# Side-chain swaps in an antibody Fv against a TIGR02647 family protein

The target was a TIGR02647 family protein from Gammaproteobacteria.

Target sequence: MPYHDNVVDELNLLVKFNLRSMQEGIKVHHDAEISLVEAAERLHSKGMITQIDGGYLTDRGVETAEKAHALVAALEVKMY

Starting Fv, numbered sequentially along each chain: VH: QITLKESGPTLVKPTQTLTLTCTVSGFSLTDKGVHWIRQPPGKALEWLGVIYPLNTKEYNAAFMSRLTITKDNSKNQVVLTMNNMDPVDTATYYCARAGSLISAFAYWGQGTLVTVSS VL: DIQMTQSPSSLSASVGDRVTITCKASQDIDPRLAWYQQKPGKAPKLLIYDATKLHTGVPDRFSGSGYGTDFTFTISSLQPEDIATYFCQQSRRYAYTFGQGTKLEIK

Modelled complex:
């Protein structure tokens, strides 16, 4: 499946959640970049986060965010 | 068919360490997190913690100093370890899983009663 | 932690009665609320998730409503097999927390 812009925005938001301290939520303010506001709305509609503007990861959200974090870590290994 | 089943000792002495094993079937521990929940006799359920597919963990702060959750994906087992047991820890212990698209516990083990007494 | 307070703690009703149980959260959890049924010696059984959604296989006499901090569970026409304890549970944030339960008995 191709990585459309909407999917990338959703992945970028998911990896912002701190999986080492999951009681730290995220708030996406309504005056933030429209792409980020809309990514939060889509994640909420998909059952990944608890509030339309962020909040906390759901059970399904953690399962998804873990994989997103792992992919980012694998791709950001320094290479020379 | 998705199932979870708790196993381990039913009697533990104060100060001892409790080890319970949750054996799962019908799904992979690489796909879904597994939670531990207990219920003291006649009292409300207490959420203890969770382990997710890539080993992300969260613990209830009230227990986290003596609680460890681990797993073995190849054995389909999730293990709860709770140190320094006290009679107030007497409870039925459950493992549970959320539904695939549901943010609530659709699947529960039958539970195992653990009694902590001298 | 988010405190979950159920009311009443026990309830006695006749077959065919409409039964209502309330659950109040100490902060906004909407819609991350579930309702469970638990019979003696058994694990909880999920009835309602996300405040209003009926879990697969649950009879439609069970329903949920509410928003914000105030939630209601209803049995539209009580049946003999509905004798149980009923719990609410929030999954908005860790630690997940449960109501103390409502014991339902038949007169």
């Amino acid at each position: 499946m191709p990585y459309h812009d909407n999917v990338v925005d959703e992945l970028n938001l998911l990896v912002k959640f701190n999986l080492r301290s999951m009681q730290e939520g995220i708030k996406v303010h309504h005056d933030a970049e429209i792409s980020l506001v809309e990514a939060a709305e889509r994640l909420h509609s998909k059952g990944m986060i608890t509030q339309i503007d962020g909040g906390y990861l759901t059970d399904r959200g953690v399962e998804t965010a873990e994989k997103a974090h792992a992919l980012v870590a694998a791709l950001e290994v320094k290479m020379y | 068919q998705i199932t979870l089943k708790e196993s381990g000792p039913t009697l533990v002495k104060p100060t001892q360490t409790l080890t319970l094993t949750c054996t799962v079937s019908g799904f992979s521990l690489t796909d879904k997190g597994v939670h531990w929940i207990r219920q003291p006799p006649g009292k409300a359920l207490e959420w203890l913690g969770v382990i997710y597919p890539l080993n992300t963990k969260e613990y209830n702060a009230a227990f986290m100093s003596r609680l460890t959750i681990t797993k073995d994906n190849s054995k389909n087992q999730v293990v709860l370890t709770m140190n320094n047991m006290d009679p107030v820890d007497t409870a039925t212990y459950y493992c549970a899983r959320a539904g695939s698209l549901i943010s609530a516990f659709a699947y529960w083990g039958q539970g195992t009663l653990v009694t902590v007494s001298s | 932690d988010i405190q979950m307070t159920q009311s009443p703690s026990s309830l006695s009703a006749s077959v065919g009665d409409r039964v209502t149980i309330t659950c109040k959260a100490s902060q906004d959890i909407d819609p991350r609320l579930a309702w469970y049924q638990q019979k003696p010696g058994k694990a909880p059984k999920l009835l309602i998730y996300d405040a209003t959604k009926l879990h697969t296989g649950v009879p439609d006499r069970f329903s949920g409503s509410g928003y914000g901090t105030d939630f209601t569970f209803t049995i539209s026409s009580l049946q003999p097999e509905d004798i149980a304890t009923y719990f609410c549970q929030q999954s908005r944030r860790y630690a997940y927390t449960f109501g103390q339960g409502t014991k339902l008995e038949i007169k």

Every structure and outcome here is a computed prediction, with nothing measured at the bench.

## Variant 1: heavy E58F

Replacing glutamate with phenylalanine in CDR-H2, heavy E58F, gave a variant that ranked far higher than the start. Heavy Glu58 had rested against target Met22, pairing a charged side chain with a greasy one. The phenyl ring kept that contact and also reached target Val62. Around it, the framework residue heavy Trp47 met target Met22, and heavy Lys32 gained a salt bridge to target Asp59, while heavy Thr56 stopped packing against target Met22 and Glu66.

A carboxylate is costly to pull away from water, so the likely benefit was giving the methionine a nonpolar neighbor. This variant became the incumbent, the design on which further swaps were made.

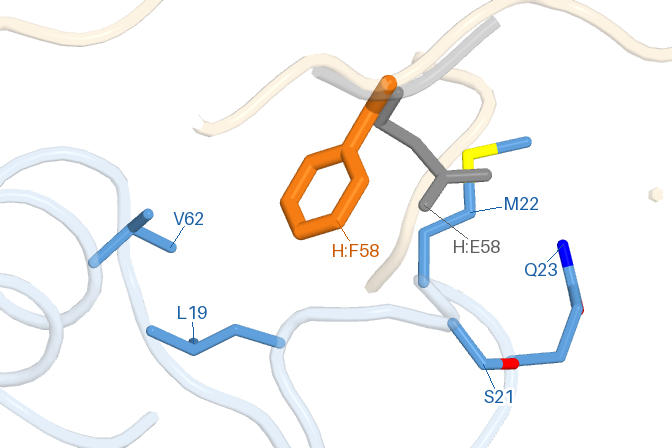
Heavy E58F with target Leu19, Ser21, Met22, Gln23 and Val62, showing the old side chain in gray, the new one in orange and the target's residues in blue. Each close-up shows one of several predicted models, with close polar atoms joined by dashes; the text goes by what most predictions agree on, which may be fewer bonds.

## Variant 2: light R93K

Light R93K, in CDR-L3, ranked about level with the incumbent. Light Arg93 had hydrogen-bonded to target Gln23 and Tyr56 while lying against the tyrosine. Lysine preserved the positive charge and the packing, but made neither hydrogen bond. Those bonds apparently added little, as can happen when water is an equally good partner. The arginine stayed.

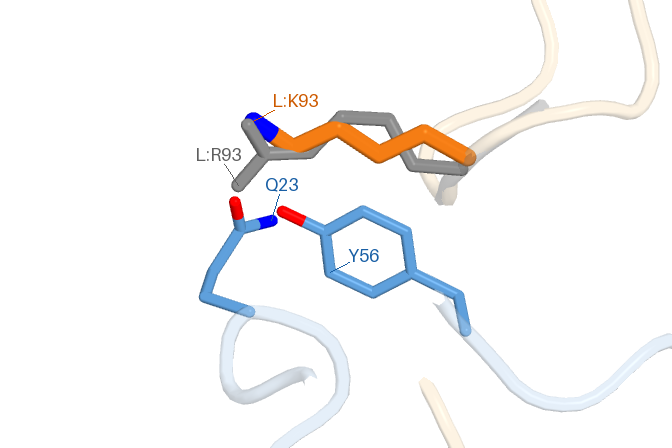
Light R93K beside target Gln23 and Tyr56.

## Variant 3: light R93L

Leucine at the same position, light R93L, left the ranking essentially unchanged. This swap removed the charge as well as the hydrogen bonds to target Gln23 and Tyr56, leaving only the packing against Tyr56. Taken with the lysine result, it suggested that a stretch of hydrocarbon beside the tyrosine served about as well as the full arginine. The swap was not kept.

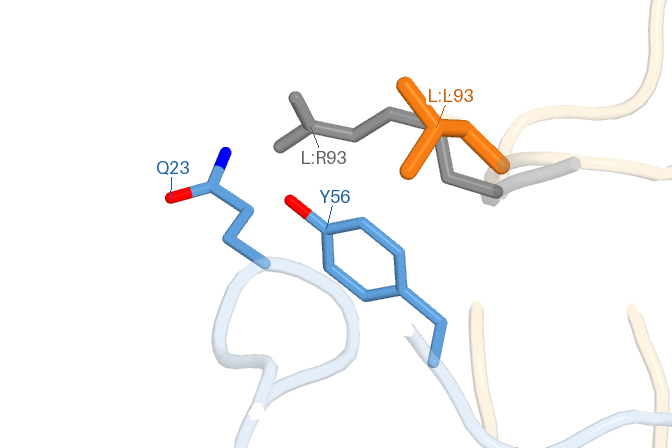
Light R93L with target Gln23 and Tyr56.

## Variant 4: heavy L54D

With heavy L54D in CDR-H2, the design ranked far lower. Heavy Leu54 had lain against target Glu66 and Lys67, both in a helix, and its backbone had hydrogen-bonded to Glu66. The aspartate variant could not be placed reliably on the target, so there were no new contacts to interpret.

The old ones suggest a cause. Aspartate took away leucine's nonpolar surface and would have put a negative charge close to target Glu66, the very residue this loop was holding. The incumbent kept its leucine.

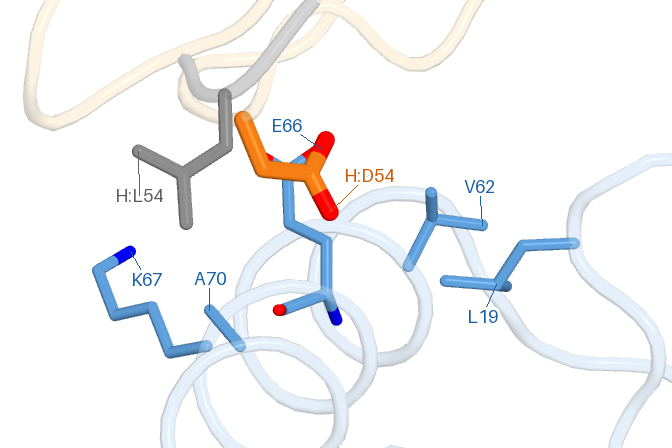
Heavy L54D laid onto the earlier design's pose, with target Leu19, Val62, Glu66, Lys67 and Ala70.

## Variant 5: light R32W

The CDR-L1 swap light R32W ranked higher than the incumbent. Just before the swap, light Arg32 had simply leaned on target Thr50. Tryptophan retained that contact, extended it to target Thr58 and formed a hydrogen bond to the backbone of Thr50. Elsewhere, heavy Ala98 lost its contact with target Asp59.

An indole offers a broad, rigid face with a hydrogen-bond donor on its edge. That combination plausibly suited this loop surface, where threonine methyl groups sit among polar backbone atoms. Light R32W joined heavy E58F in the new incumbent.

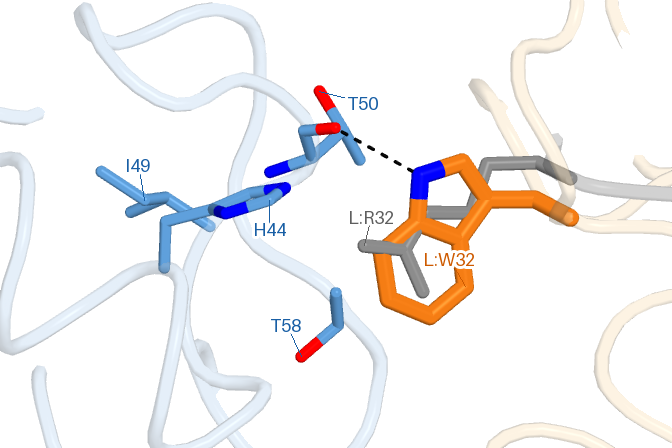
Light R32W among target His44, Ile49, Thr50 and Thr58.

## Variant 6: light R93M

Light R93M ranked neither appreciably higher nor lower than the updated incumbent. Methionine, long and flexible but uncharged, lay against target Tyr56 as arginine had, without the hydrogen bonds to target Gln23 and Tyr56. As with lysine and leucine, the packing survived and the polar contacts seemed dispensable. The incumbent was unchanged.

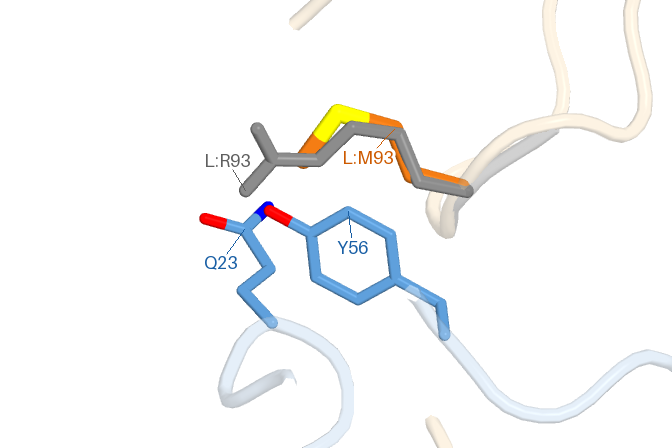
Light R93M next to target Gln23 and Tyr56.

## Variant 7: light R92K

One residue earlier in CDR-L3, light R92K ranked about the same as the incumbent. Light Arg92 had made a hydrogen bond to target Gln51 and touched target Tyr56. Lysine gave up both and settled against target Thr50. Either the new contact made up for the old ones or none mattered much. Since both side chains are positive, the need for charge went untested. Arginine was retained.

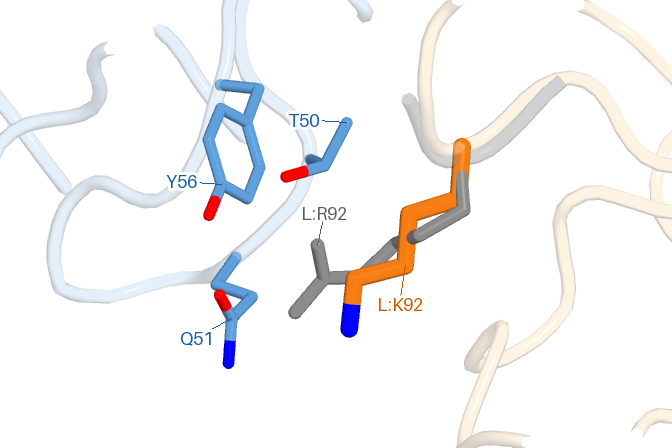
Light R92K with target Thr50, Gln51 and Tyr56.

## Variant 8: heavy F58I

Exchanging the CDR-H2 phenylalanine for isoleucine, heavy F58I, made no real difference to the ranking. The smaller, branched side chain still touched target Met22 but no longer reached target Val62. The contact between heavy Trp47 and target Met22 also disappeared, as did the hydrogen bond from light Arg93 to target Tyr56.

This helped interpret the first variant. The ring's extra contacts could go at little cost, so the large gain over glutamate probably came from placing an uncharged, hydrophobic group beside the methionine. Phenylalanine remained in place.

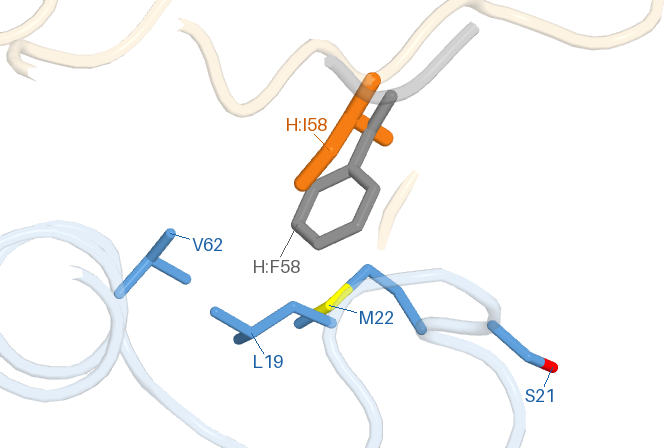
Heavy F58I with target Leu19, Ser21, Met22 and Val62.

## Variant 9: light R93L

Light R93L, this time in a design carrying light Trp32, again ranked on a par with the incumbent. Leucine lost arginine's hydrogen bonds to target Gln23 and Tyr56 but packed against both residues. The position's tolerance thus held with either side chain at light 32. The swap was not carried forward.

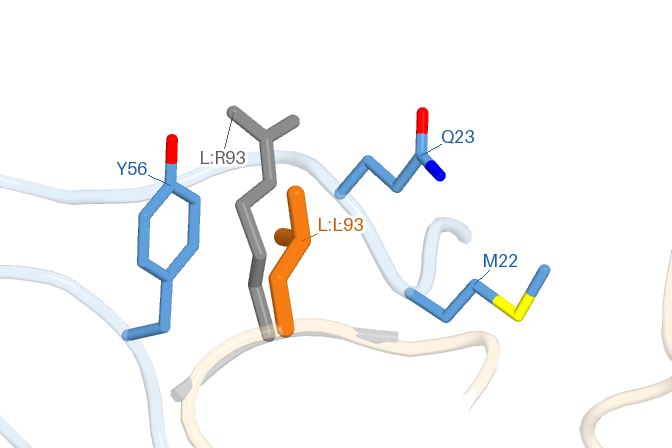
Light R93L alongside target Met22, Gln23 and Tyr56.

## Variant 10: heavy L54I

Heavy L54I, which replaced the CDR-H2 leucine with its isomer, ranked lower. Like leucine, isoleucine sat against target Glu66 and Lys67 and made the backbone hydrogen bond to Glu66. That glutamate even gained a hydrogen bond from the backbone of heavy Asn55 and a contact with heavy Thr56.

The contacts therefore do not explain the drop. Isoleucine branches closer to the backbone and may have fitted the loop or the helix surface less comfortably, but that is conjecture. Leucine stayed.

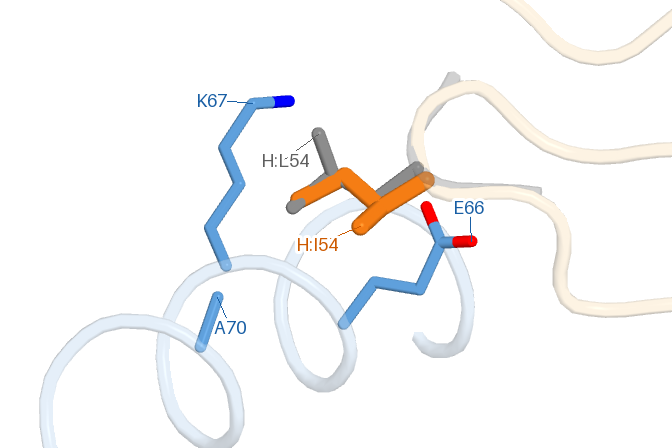
Heavy L54I beside target Glu66, Lys67 and Ala70.

## Variant 11: heavy G33K

The variant carrying heavy G33K, in CDR-H1, ranked far lower than the incumbent. Heavy Gly33 had used its backbone to hydrogen-bond to target Glu63, a helix residue also contacted by heavy Lys32, Tyr52 and Pro53. With lysine there, the prediction yielded no trustworthy arrangement of the complex.

A positive charge might seem attractive near target Asp59 and Glu63, but it needs somewhere to fit. Glycine probably allowed a close approach that a long side chain obstructed, or a backbone shape that lysine disfavored. The swap was dropped.

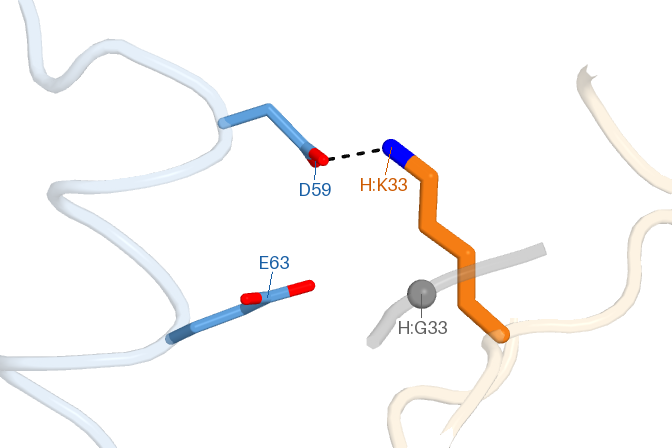
Heavy G33K with target Asp59 and Glu63.

## Variant 12: heavy Y59M

The ranking held steady with heavy Y59M in CDR-H2. Heavy Tyr59 had only grazed target Met22, and the incoming methionine did no more. Although it directly follows heavy Phe58 in sequence, this position offered the target very little surface, which likely explains its indifference to the swap. The incumbent kept tyrosine.

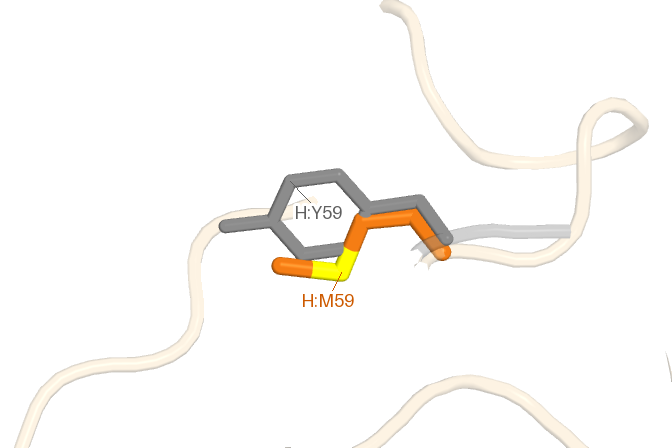
Heavy Y59M, with no target residue near enough to be drawn.

## Variant 13: heavy F58Y

Adding a hydroxyl to the ring through heavy F58Y produced a near tie with the incumbent. Tyrosine preserved the packing against target Met22 and Val62 and added a hydrogen bond to the backbone of target Leu19. Target Glu66 picked up a backbone hydrogen bond from heavy Asn55 and a contact with heavy Thr56. Meanwhile, heavy Trp47 lost touch with target Met22, and heavy Leu101 with target Arg60.

The site seemed to accept a polar tip on a largely nonpolar side chain, but the added hydrogen bonds brought no net advantage. Phenylalanine was kept.

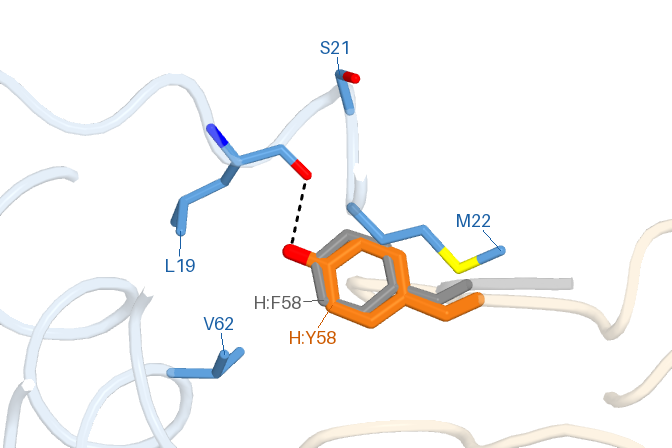
Heavy F58Y among target Leu19, Ser21, Met22 and Val62.

## Variant 14: heavy L54D

Repeated with light Trp32 present, heavy L54D once more ranked far lower. Where leucine had supplied packing against target Glu66 and Lys67 and a backbone hydrogen bond to Glu66, aspartate left the Fv's placement uncertain. The light-chain tryptophan evidently could not offset what was probably a mix of lost packing and charge repulsion. The incumbent stood.

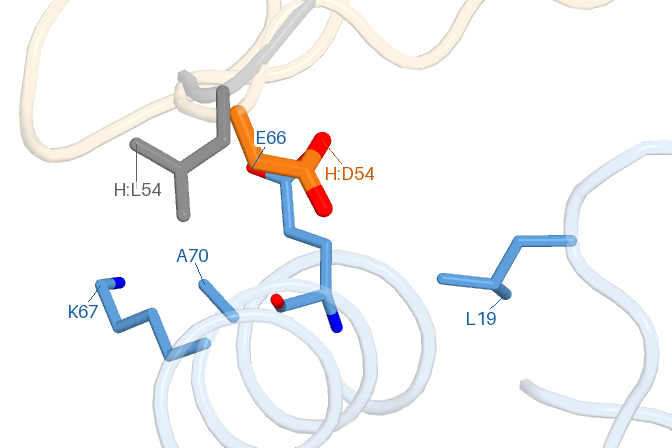
Heavy L54D superimposed on the earlier design's pose, with target Leu19, Glu66, Lys67 and Ala70.

## Variant 15: heavy F58L

Heavy F58L ranked roughly even with the incumbent. Leucine behaved much as isoleucine had: it maintained contact with target Met22 and fell short of target Val62, while heavy Trp47 no longer met the methionine. Phenylalanine, tyrosine, isoleucine and leucine had now all fared alike, pointing to hydrophobic character over any exact shape. Heavy Phe58 stayed.

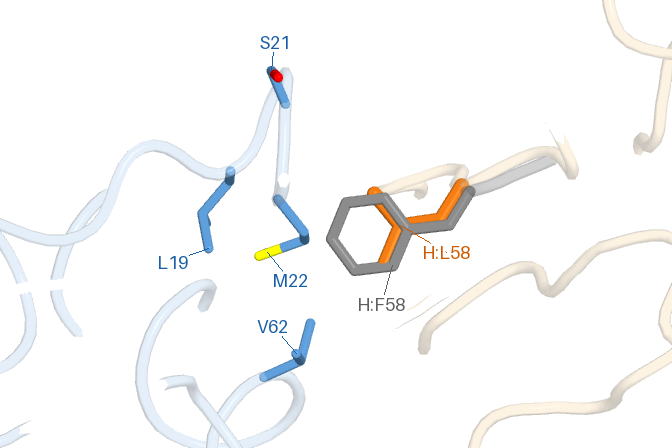
Heavy F58L with target Leu19, Ser21, Met22 and Val62.

## Variant 16: light Y94R

With light Y94R in CDR-L3, the design ranked higher. Light Tyr94 had rested on target Met22 and made a backbone hydrogen bond to target Gln23. Arginine gave up that bond but kept the methionine contact, adding a hydrogen bond to the backbone of target Leu57 and a salt bridge to target Asp59. Heavy Phe58 traded target Val62 for Ser21, and target Glu66 gained a backbone hydrogen bond from heavy Asn55 and packing from heavy Thr56.

Those Glu66 contacts had also appeared in variants that ranked no higher, so the arginine itself was the likelier cause. Its hydrocarbon stem could cover the methionine while its charged tip reached the aspartate. The swap was kept.

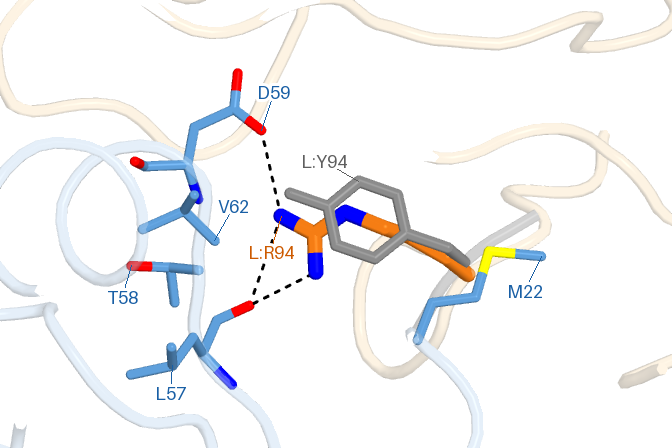
Light Y94R with target Met22, Leu57, Thr58, Asp59 and Val62.

## Heavy E58F, light R32W and light Y94R together

Variant 16 was the best design overall, combining heavy E58F, light R32W and light Y94R. It ranked far higher than the start, and its interface was predicted with confidence.

Final Fv: VH: QITLKESGPTLVKPTQTLTLTCTVSGFSLTDKGVHWIRQPPGKALEWLGVIYPLNTKFYNAAFMSRLTITKDNSKNQVVLTMNNMDPVDTATYYCARAGSLISAFAYWGQGTLVTVSS VL: DIQMTQSPSSLSASVGDRVTITCKASQDIDPWLAWYQQKPGKAPKLLIYDATKLHTGVPDRFSGSGYGTDFTFTISSLQPEDIATYFCQQSRRRAYTFGQGTKLEIK

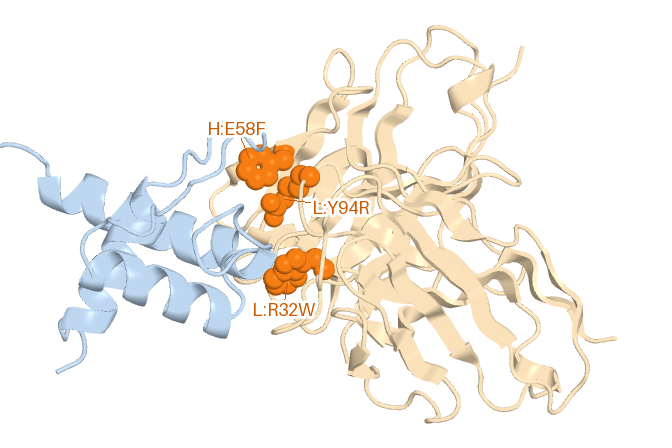
The whole final complex, with the target in pale blue, the binder in pale orange and the side chains from heavy E58F, light R32W and light Y94R as orange spheres.

## What this target wants from a binder

The predictions favor a close fit along the target's acidic helix face. Target Asp59 took hydrogen bonds from heavy His35, heavy Tyr52 and light Tyr96, along with a salt bridge from light Arg94, which was preferred to tyrosine. Target Glu63 paired with heavy Lys32 and the backbone of heavy Gly33, while heavy Leu54, Asn55 and Thr56 held target Glu66. Several of these binder residues were never varied, so their importance is inferred from contacts alone.

Beside the helix, the predictions favor a sizeable hydrophobic side chain at heavy 58, aromatic or aliphatic, to cover target Met22. They also favor tryptophan over arginine at light 32, against target Thr50 and Thr58. Light 92, light 93 and heavy 59 tolerated the swaps tried but gained nothing from them.

For stronger predicted binding, keep glycine at heavy 33 and leucine at heavy 54. Avoid a long side chain such as lysine at heavy 33, acidic residues at heavy 54 or 58, and even the seemingly conservative isoleucine at heavy 54.